Scientist: The target is a CBS domain-containing protein: MLPQLEEIEKRRKSLDLSQKELAKMVGVSQSMIAKIETGRINPSYTKTKDIFDLFESLEKKRETKIGEILEGKVVGIQKNDTVSKATRIMNDTGYSQLPVFDGTRIVGSITEKTVLNQILVRKDPKQLSTVTVELIMEDAFPTVNEDTPITVISSLLQYSQAVLVTKKGHIRGIVTKADLLKFVSKH

The starting binder is a nanobody: QVQLVESGGGLVQAGGSLRLSCAASGYIRSIDAMGWFRQAPGKEREGVAAMNMGDGSALYADSVKGRFTISRDKGKNTVYLQMDSLKPEDTATYYCAALVQTRDGEWTLQWGQGTQVTVSS

Folding the sequences together gives this model.
């Protein structure tokens, strides 16, 4: 049994969706969403079901914990490794970013942008095989525990390229906007 | 003296392709890296792609990854940038850069003069 049509506006707003965004997601005009919300039209059973199925899907995704979607082990680099090694790892894996470690401690990050800027910005040019990662690395990515909801991860990714996920002080994974987009689009 | 000469720029419609080349010449002991940078009017120069000339590994800016490919002629001081699926926002002057060792053993960053790429909508 479908919820009442009056719930549409409330649930849309709780998901931080505009009428235009909702309309795009369910394949209707913004005007139609507005008319439904004001009670000026009653949508078909199928269209009503599509709207509420979308709400249930998005609400479920907001409750998902990041630890539930993590895969594989984290690929990183040591602070005393060379920039040449960093470029090889990123090239071979296709990763655009690496966490930087000192032993088991996270101490920074390095990205393809960081390395590309090395050529442009350095005033004392040296071979990539003699420059250590710690000389050019940036601050470590934000860290959260594995029980963190994906909505919090999404917020952090607005101003960080990645988020690190821990369990009891150990790095469990790394998450990017691309990883979250894959999860949202599949579910 | 080291010179980098770019070629292959021009005007192309959105969705089209261009191939840039860059040849390094002069008194060069070795080249550690070569890359492509671009600068649109009113913007800072930004890295597009680079290659470690020691092992051939390549890096790309996020905005071009999957669309652009850097390559080289093995044994030559020449790199290429294959630009596919071009967008109006790719419009810029494209510069080649190389990290070169001169005969006196010193490392220097050398820049080309740039080649214009214009992508019309």

How does it sit?

Colleague: All structures and binding effects here are predictions from modelled interfaces, not measurements. Numbering runs sequentially along each chain, not by an antibody scheme. The binder's CDR2 lies against target helices, with its Asp55 forming a salt bridge to target Arg88. Framework residues Phe37, Arg45 and Trp111 gather around target Leu120, while CDR1 and CDR3 meet the target loop around Pro125 and Gln127.

Scientist: What does S57L+Q101E do?

Colleague: Computed binding goes down. In CDR2, Leu57 trades serine's hydrogen bond to target Thr87 for contact with Arg88, and hydrogen bonds to target Ser84 and Gly94 also disappear. CDR3 position 101 has no lasting contact either way.

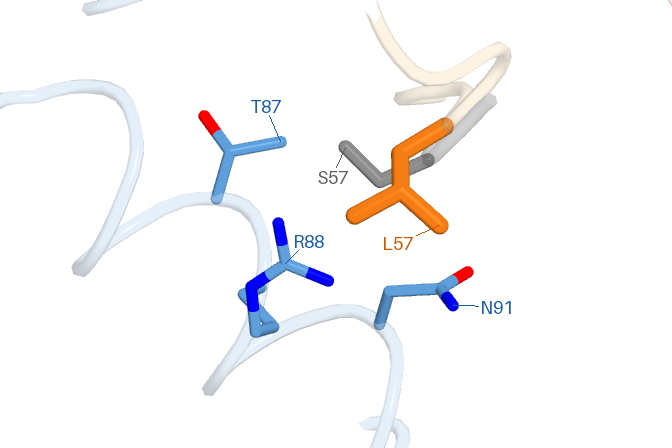
S57L beside target Thr87, Arg88 and Asn91, with the old side chain gray, the new orange and target residues blue. These views use one predicted model apiece and draw its polar contacts as dashes; only those that persist from model to model count as bonds in the text.

Scientist: And A50R+N52D+L99F?

Colleague: It is a far poorer predicted binder, with no reliable placement. The parent sequence's Asn52 hydrogen-bonds to target Ser84 and its Leu99 rests on target Pro125, but what replaces those contacts is unknown.

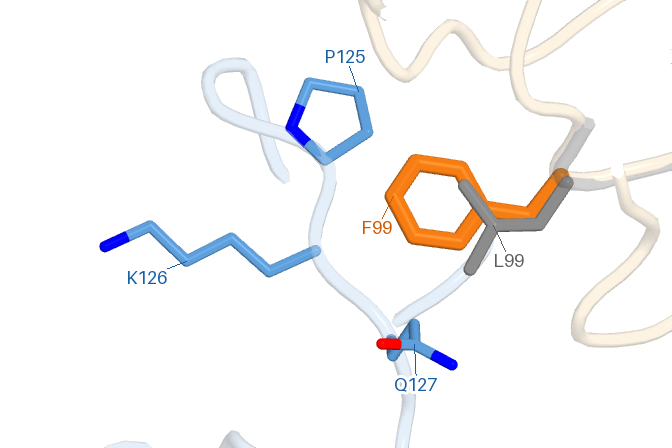
L99F laid onto the earlier pose, near target Pro125, Lys126 and Gln127.

Scientist: What about T108S+L109T in CDR3?

Colleague: This mutant outperforms in silico and becomes the parent sequence. Leu109 lay against target Ile119, whereas Thr109 contacts target Leu120 and hydrogen-bonds to its backbone. A small polar side chain plausibly suits this helix end, though the substitutions are not separated. Position 108 still only grazes target Pro125.

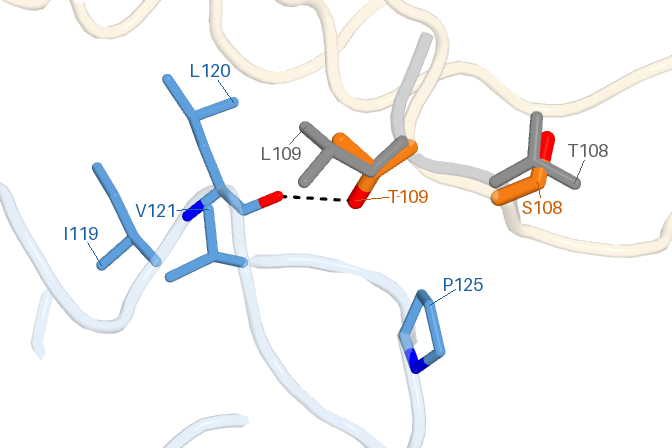
L109T+T108S with target Ile119, Leu120, Val121 and Pro125.

Scientist: How does S57L+L59V fare?

Colleague: It is predicted to boost binding and is carried forward. Leu57 adds target Arg88 to its Asn91 contact. Ser57 had already lost its bond to target Thr87 in this parent sequence, so leucine may now cost less. The shorter Val59 keeps target Glu112, Val115 and Leu116 but releases Thr87 and Met90.

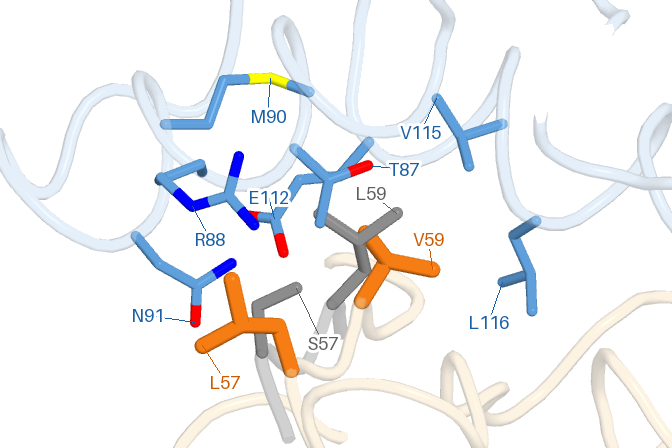
L59V+S57L with target Arg88, Asn91, Glu112 and Val115.

Scientist: And A50W+L99F+S108M?

Colleague: Computed binding drops sharply, and no dependable pose emerges. All three original residues only brush the target. Larger ones may not fit, but no contacts confirm that.

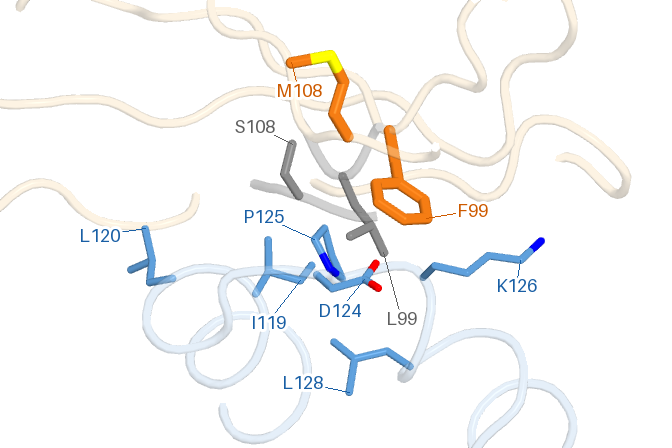
L99F+S108M near target Ile119, Pro125 and Leu128.

Scientist: What happens with L99E+T109F?

Colleague: It underperforms badly in silico. Phe109 touches target Ile119 but has no hydroxyl to keep the bond to the Leu120 backbone, a likely cost. Glu99, like leucine, only skims the target.

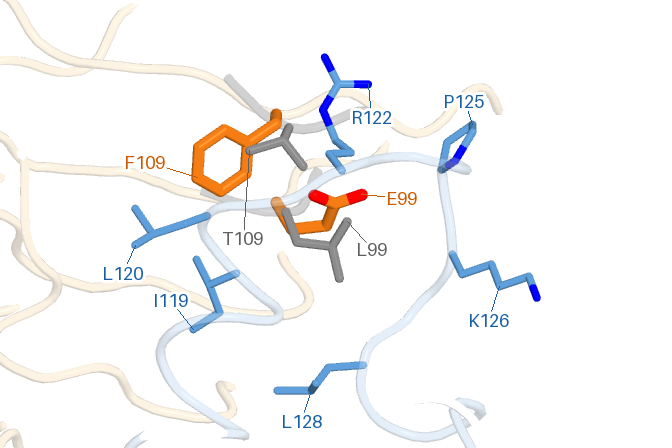
L99E+T109F with target Ile119, Leu120 and Arg122.

Scientist: And D32Q+A58Q+L99P?

Colleague: It is predicted to diminish binding. The nanobody docks differently, with Pro99 against target Ile119 and Pro125. CDR1 position 32 loses its hydrogen bond to the target's Leu128 backbone, and position 58 its backbone bond to target Asn91.

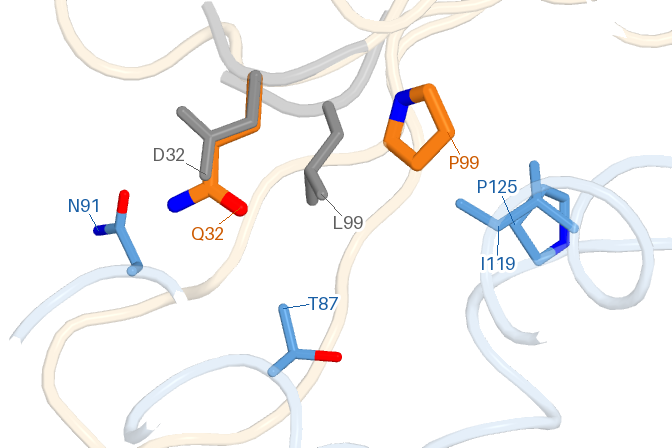
L99P+D32Q near target Thr87, Asn91, Ile119 and Pro125, with the old binder laid onto the new pose.

Scientist: What about D55N+L57G+V59L?

Colleague: Computed binding falls steeply, with no trustworthy pose. Asn55 lacks the charge that paired with target Arg88, and Gly57 lacks the side chain that covered it, so CDR2 may lose its anchor.

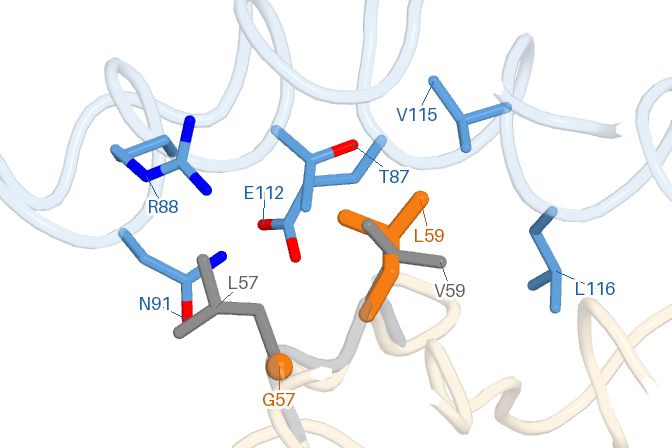
V59L+L57G laid onto the earlier pose, near target Arg88, Asn91 and Glu112.

Scientist: How about N52W+V59L+L99N?

Colleague: Predicted binding is about unchanged, so the parent sequence stays. Trp52 exchanges a hydrogen bond to target Ser84 for one to Thr87 and spreads across Val83, Ile119 and Leu128. Leu59 regains target Thr87, and Asn99 bonds to the target backbone at Lys126 and Leu128. The contacts don't explain the lack of gain.

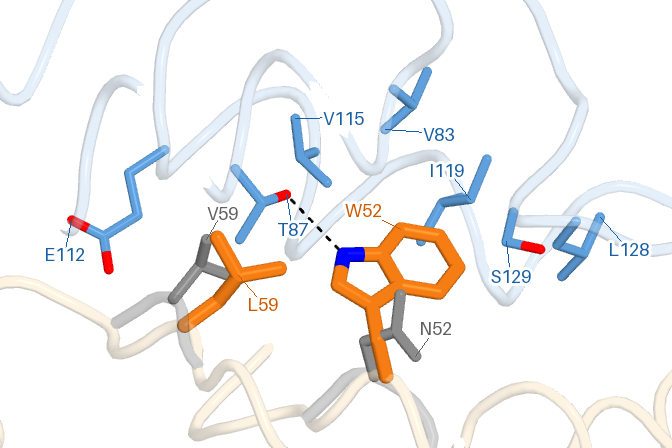
N52W+V59L with target Val83, Thr87, Val115 and Leu128.

Scientist: And L99W+T109M?

Colleague: This is a much poorer predicted binder. The pose shifts, with Trp99 against target Arg122. Met109 still touches target Leu120 but loses the backbone hydrogen bond, suggesting that packing alone is no substitute.

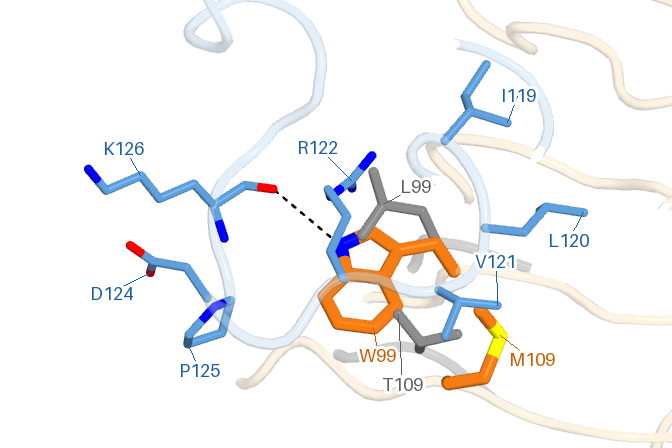
L99W+T109M with target Leu120 and Arg122.

Scientist: What does G35Y+L99F do?

Colleague: It is predicted to diminish binding greatly. In a different pose, Tyr35 meets target Ile119 and Pro125, and Phe99 meets target Leu128. CDR1's Gly35 sat just beside target Leu120, perhaps leaving no room for a ring.

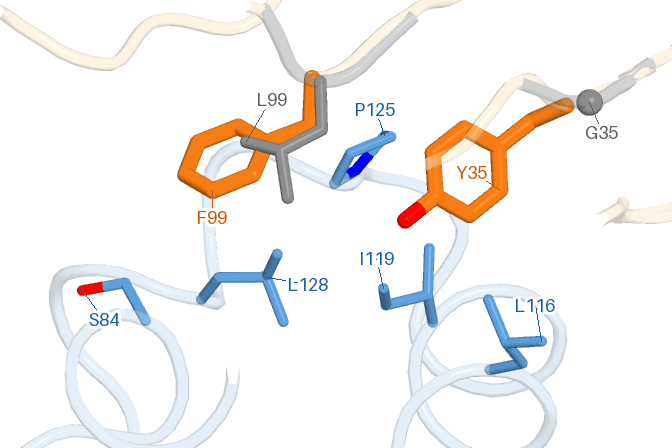
L99F+G35Y near target Ile119, Pro125 and Leu128, with the old binder laid onto the new pose.

Scientist: And N52W+V59L+R103P?

Colleague: Computed binding goes up, making this the parent sequence. Trp52 covers target Val83, Val115 and Leu128 and hydrogen-bonds to Thr87, as befits a large nonpolar ring with one donor. Leu59 also reaches target Thr87. The pose shifts, and binder Asp32 gains bonds to target Gln127 and Ser129.

Position 103 makes no lasting contact before or after. Since N52W+V59L brought no gain alongside L99N, either keeping Leu99 or stiffening CDR3 with proline may matter.

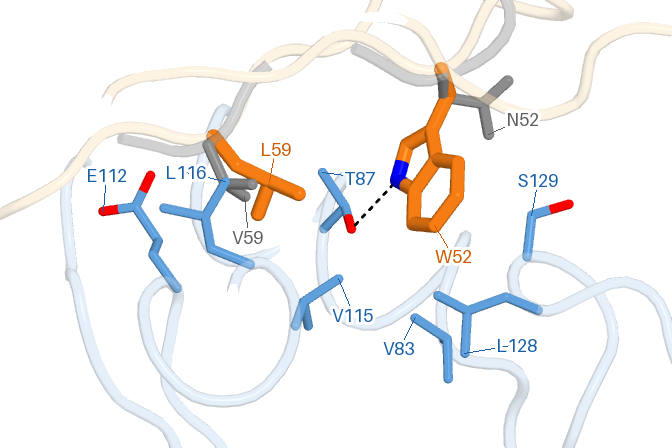
N52W+V59L with target Val83, Thr87, Leu116 and Leu128.

Scientist: What about D55Q+T109Q?

Colleague: It underperforms heavily in silico. The binder reorients, and Gln55 gives up target Ser84 and the Arg88 salt bridge for the Gly94 backbone. Position 109 abandons backbone bonds with target Ile119 and Arg122 for one to Lys126.

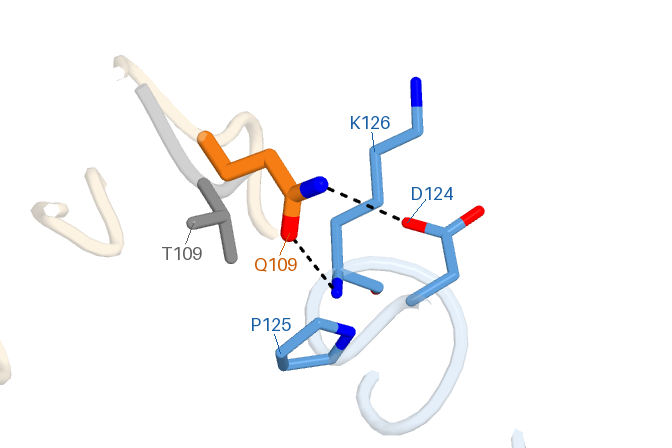
T109Q near target Asp124, Pro125 and Lys126, with the old binder laid onto the new pose.

Scientist: And D32Y+L99Y+S108G?

Colleague: Computed binding plunges, and the pose changes. Tyr32 lies on target Thr87, without aspartate's bonds to Gln127, Leu128 and Ser129. Tyr99 moves to target Ile119, and Gly108 loses target Lys123.

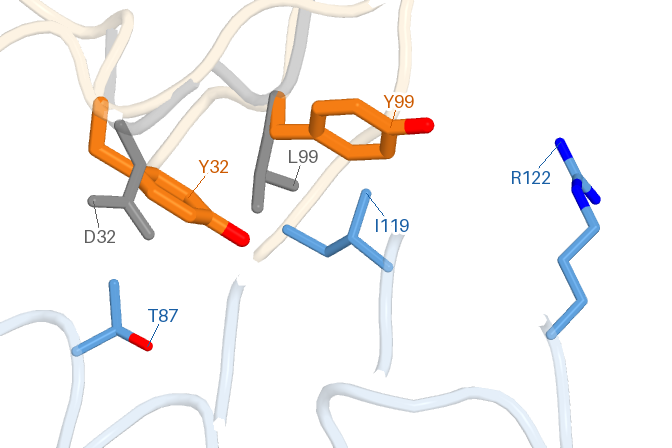
D32Y+L99Y near target Thr87, Ile119 and Arg122, with the old binder laid onto the new pose.

Scientist: How does D32W+L99S+S108R fare?

Colleague: It is a far poorer predicted binder. In a shifted pose, Trp32 merely leans on target Ser129, Ser99 loses leucine's packing against target Arg122 and Leu128, and Arg108 finds no stable partner.

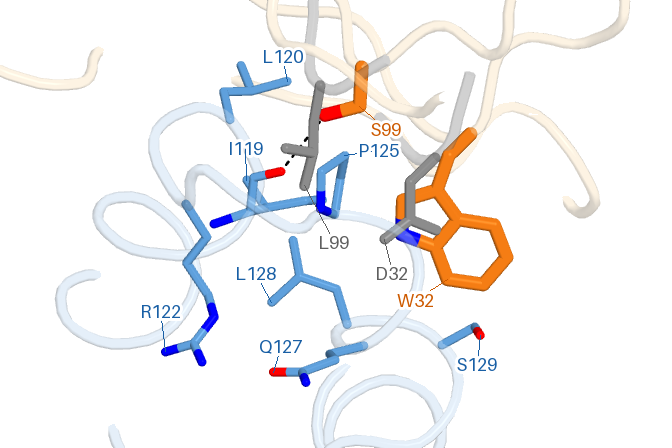
D32W+L99S with target Arg122, Gln127, Leu128 and Ser129.

Scientist: What about L57I+A58I+S108G?

Colleague: It underperforms in silico. Both isoleucines preserve their positions' contacts, but Gly108 loosens from target Lys123, and hydrogen bonds to target Ser84 and Gly94 vanish elsewhere, which may explain the decline.

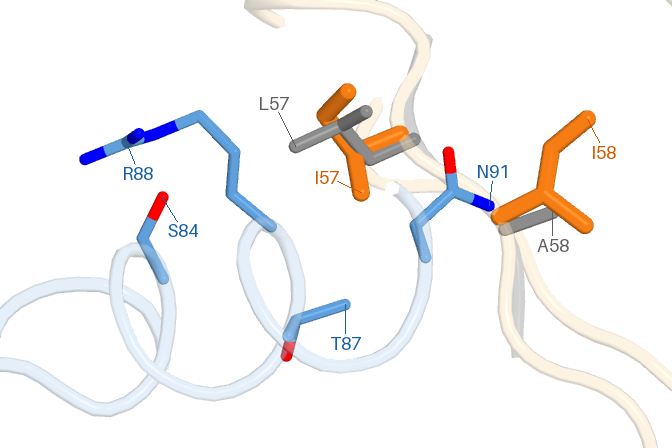
L57I+A58I with target Ser84, Thr87, Arg88 and Asn91.

Scientist: And D32T+S108T?

Colleague: Computed binding goes down. The binder settles differently, with Thr32 bonding to target Asn91 instead of Gln127 through Ser129, and Thr108 leaving target Lys123.

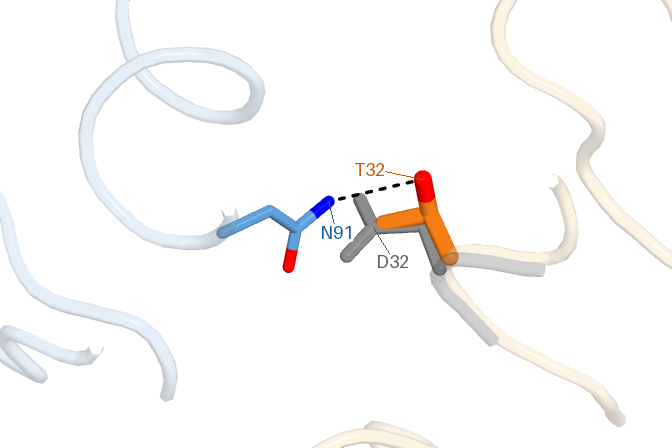
D32T near target Asn91, with the old binder laid onto the new pose.

Scientist: Which design comes out best?

Colleague: The one carrying N52W+S57L+R103P+T108S+L109T, with Leu59 restored, is a far better predicted binder than the start: QVQLVESGGGLVQAGGSLRLSCAASGYIRSIDAMGWFRQAPGKEREGVAAMWMGDGLALYADSVKGRFTISRDKGKNTVYLQMDSLKPEDTATYYCAALVQTPDGEWSTQWGQGTQVTVSS

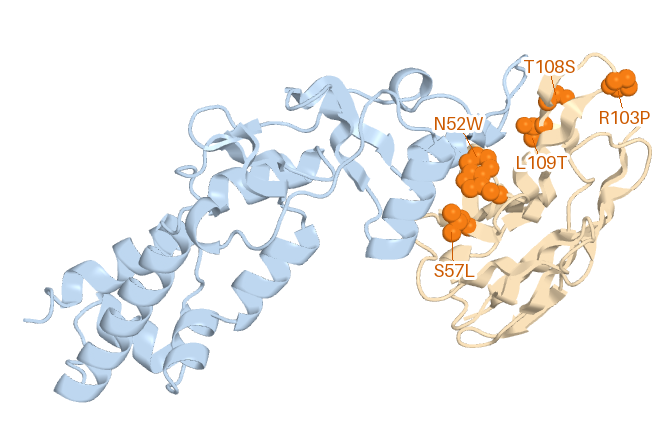
The whole final complex, with the target pale blue, the binder pale orange and side chains that differ from the start as orange spheres.

Scientist: So what does this target want?

Colleague: Against its helices, the predictions favor nonpolar bulk from binder Trp52, Leu57 and Leu59, with Phe37 and Trp111 around target Leu120. Salt bridges join binder Asp55 to target Arg88 and binder Lys65 to target Glu112. At either end of the target loop, they favor short polar residues that can bond to backbone, namely binder Asp32 and Thr109.

They disfavor replacing the binder's Asp32 or Asp55, enlarging its Gly35, Ala50 or Thr109, and putting aromatics at its position 99. Those substitutions always came with others, so each warning is an inference.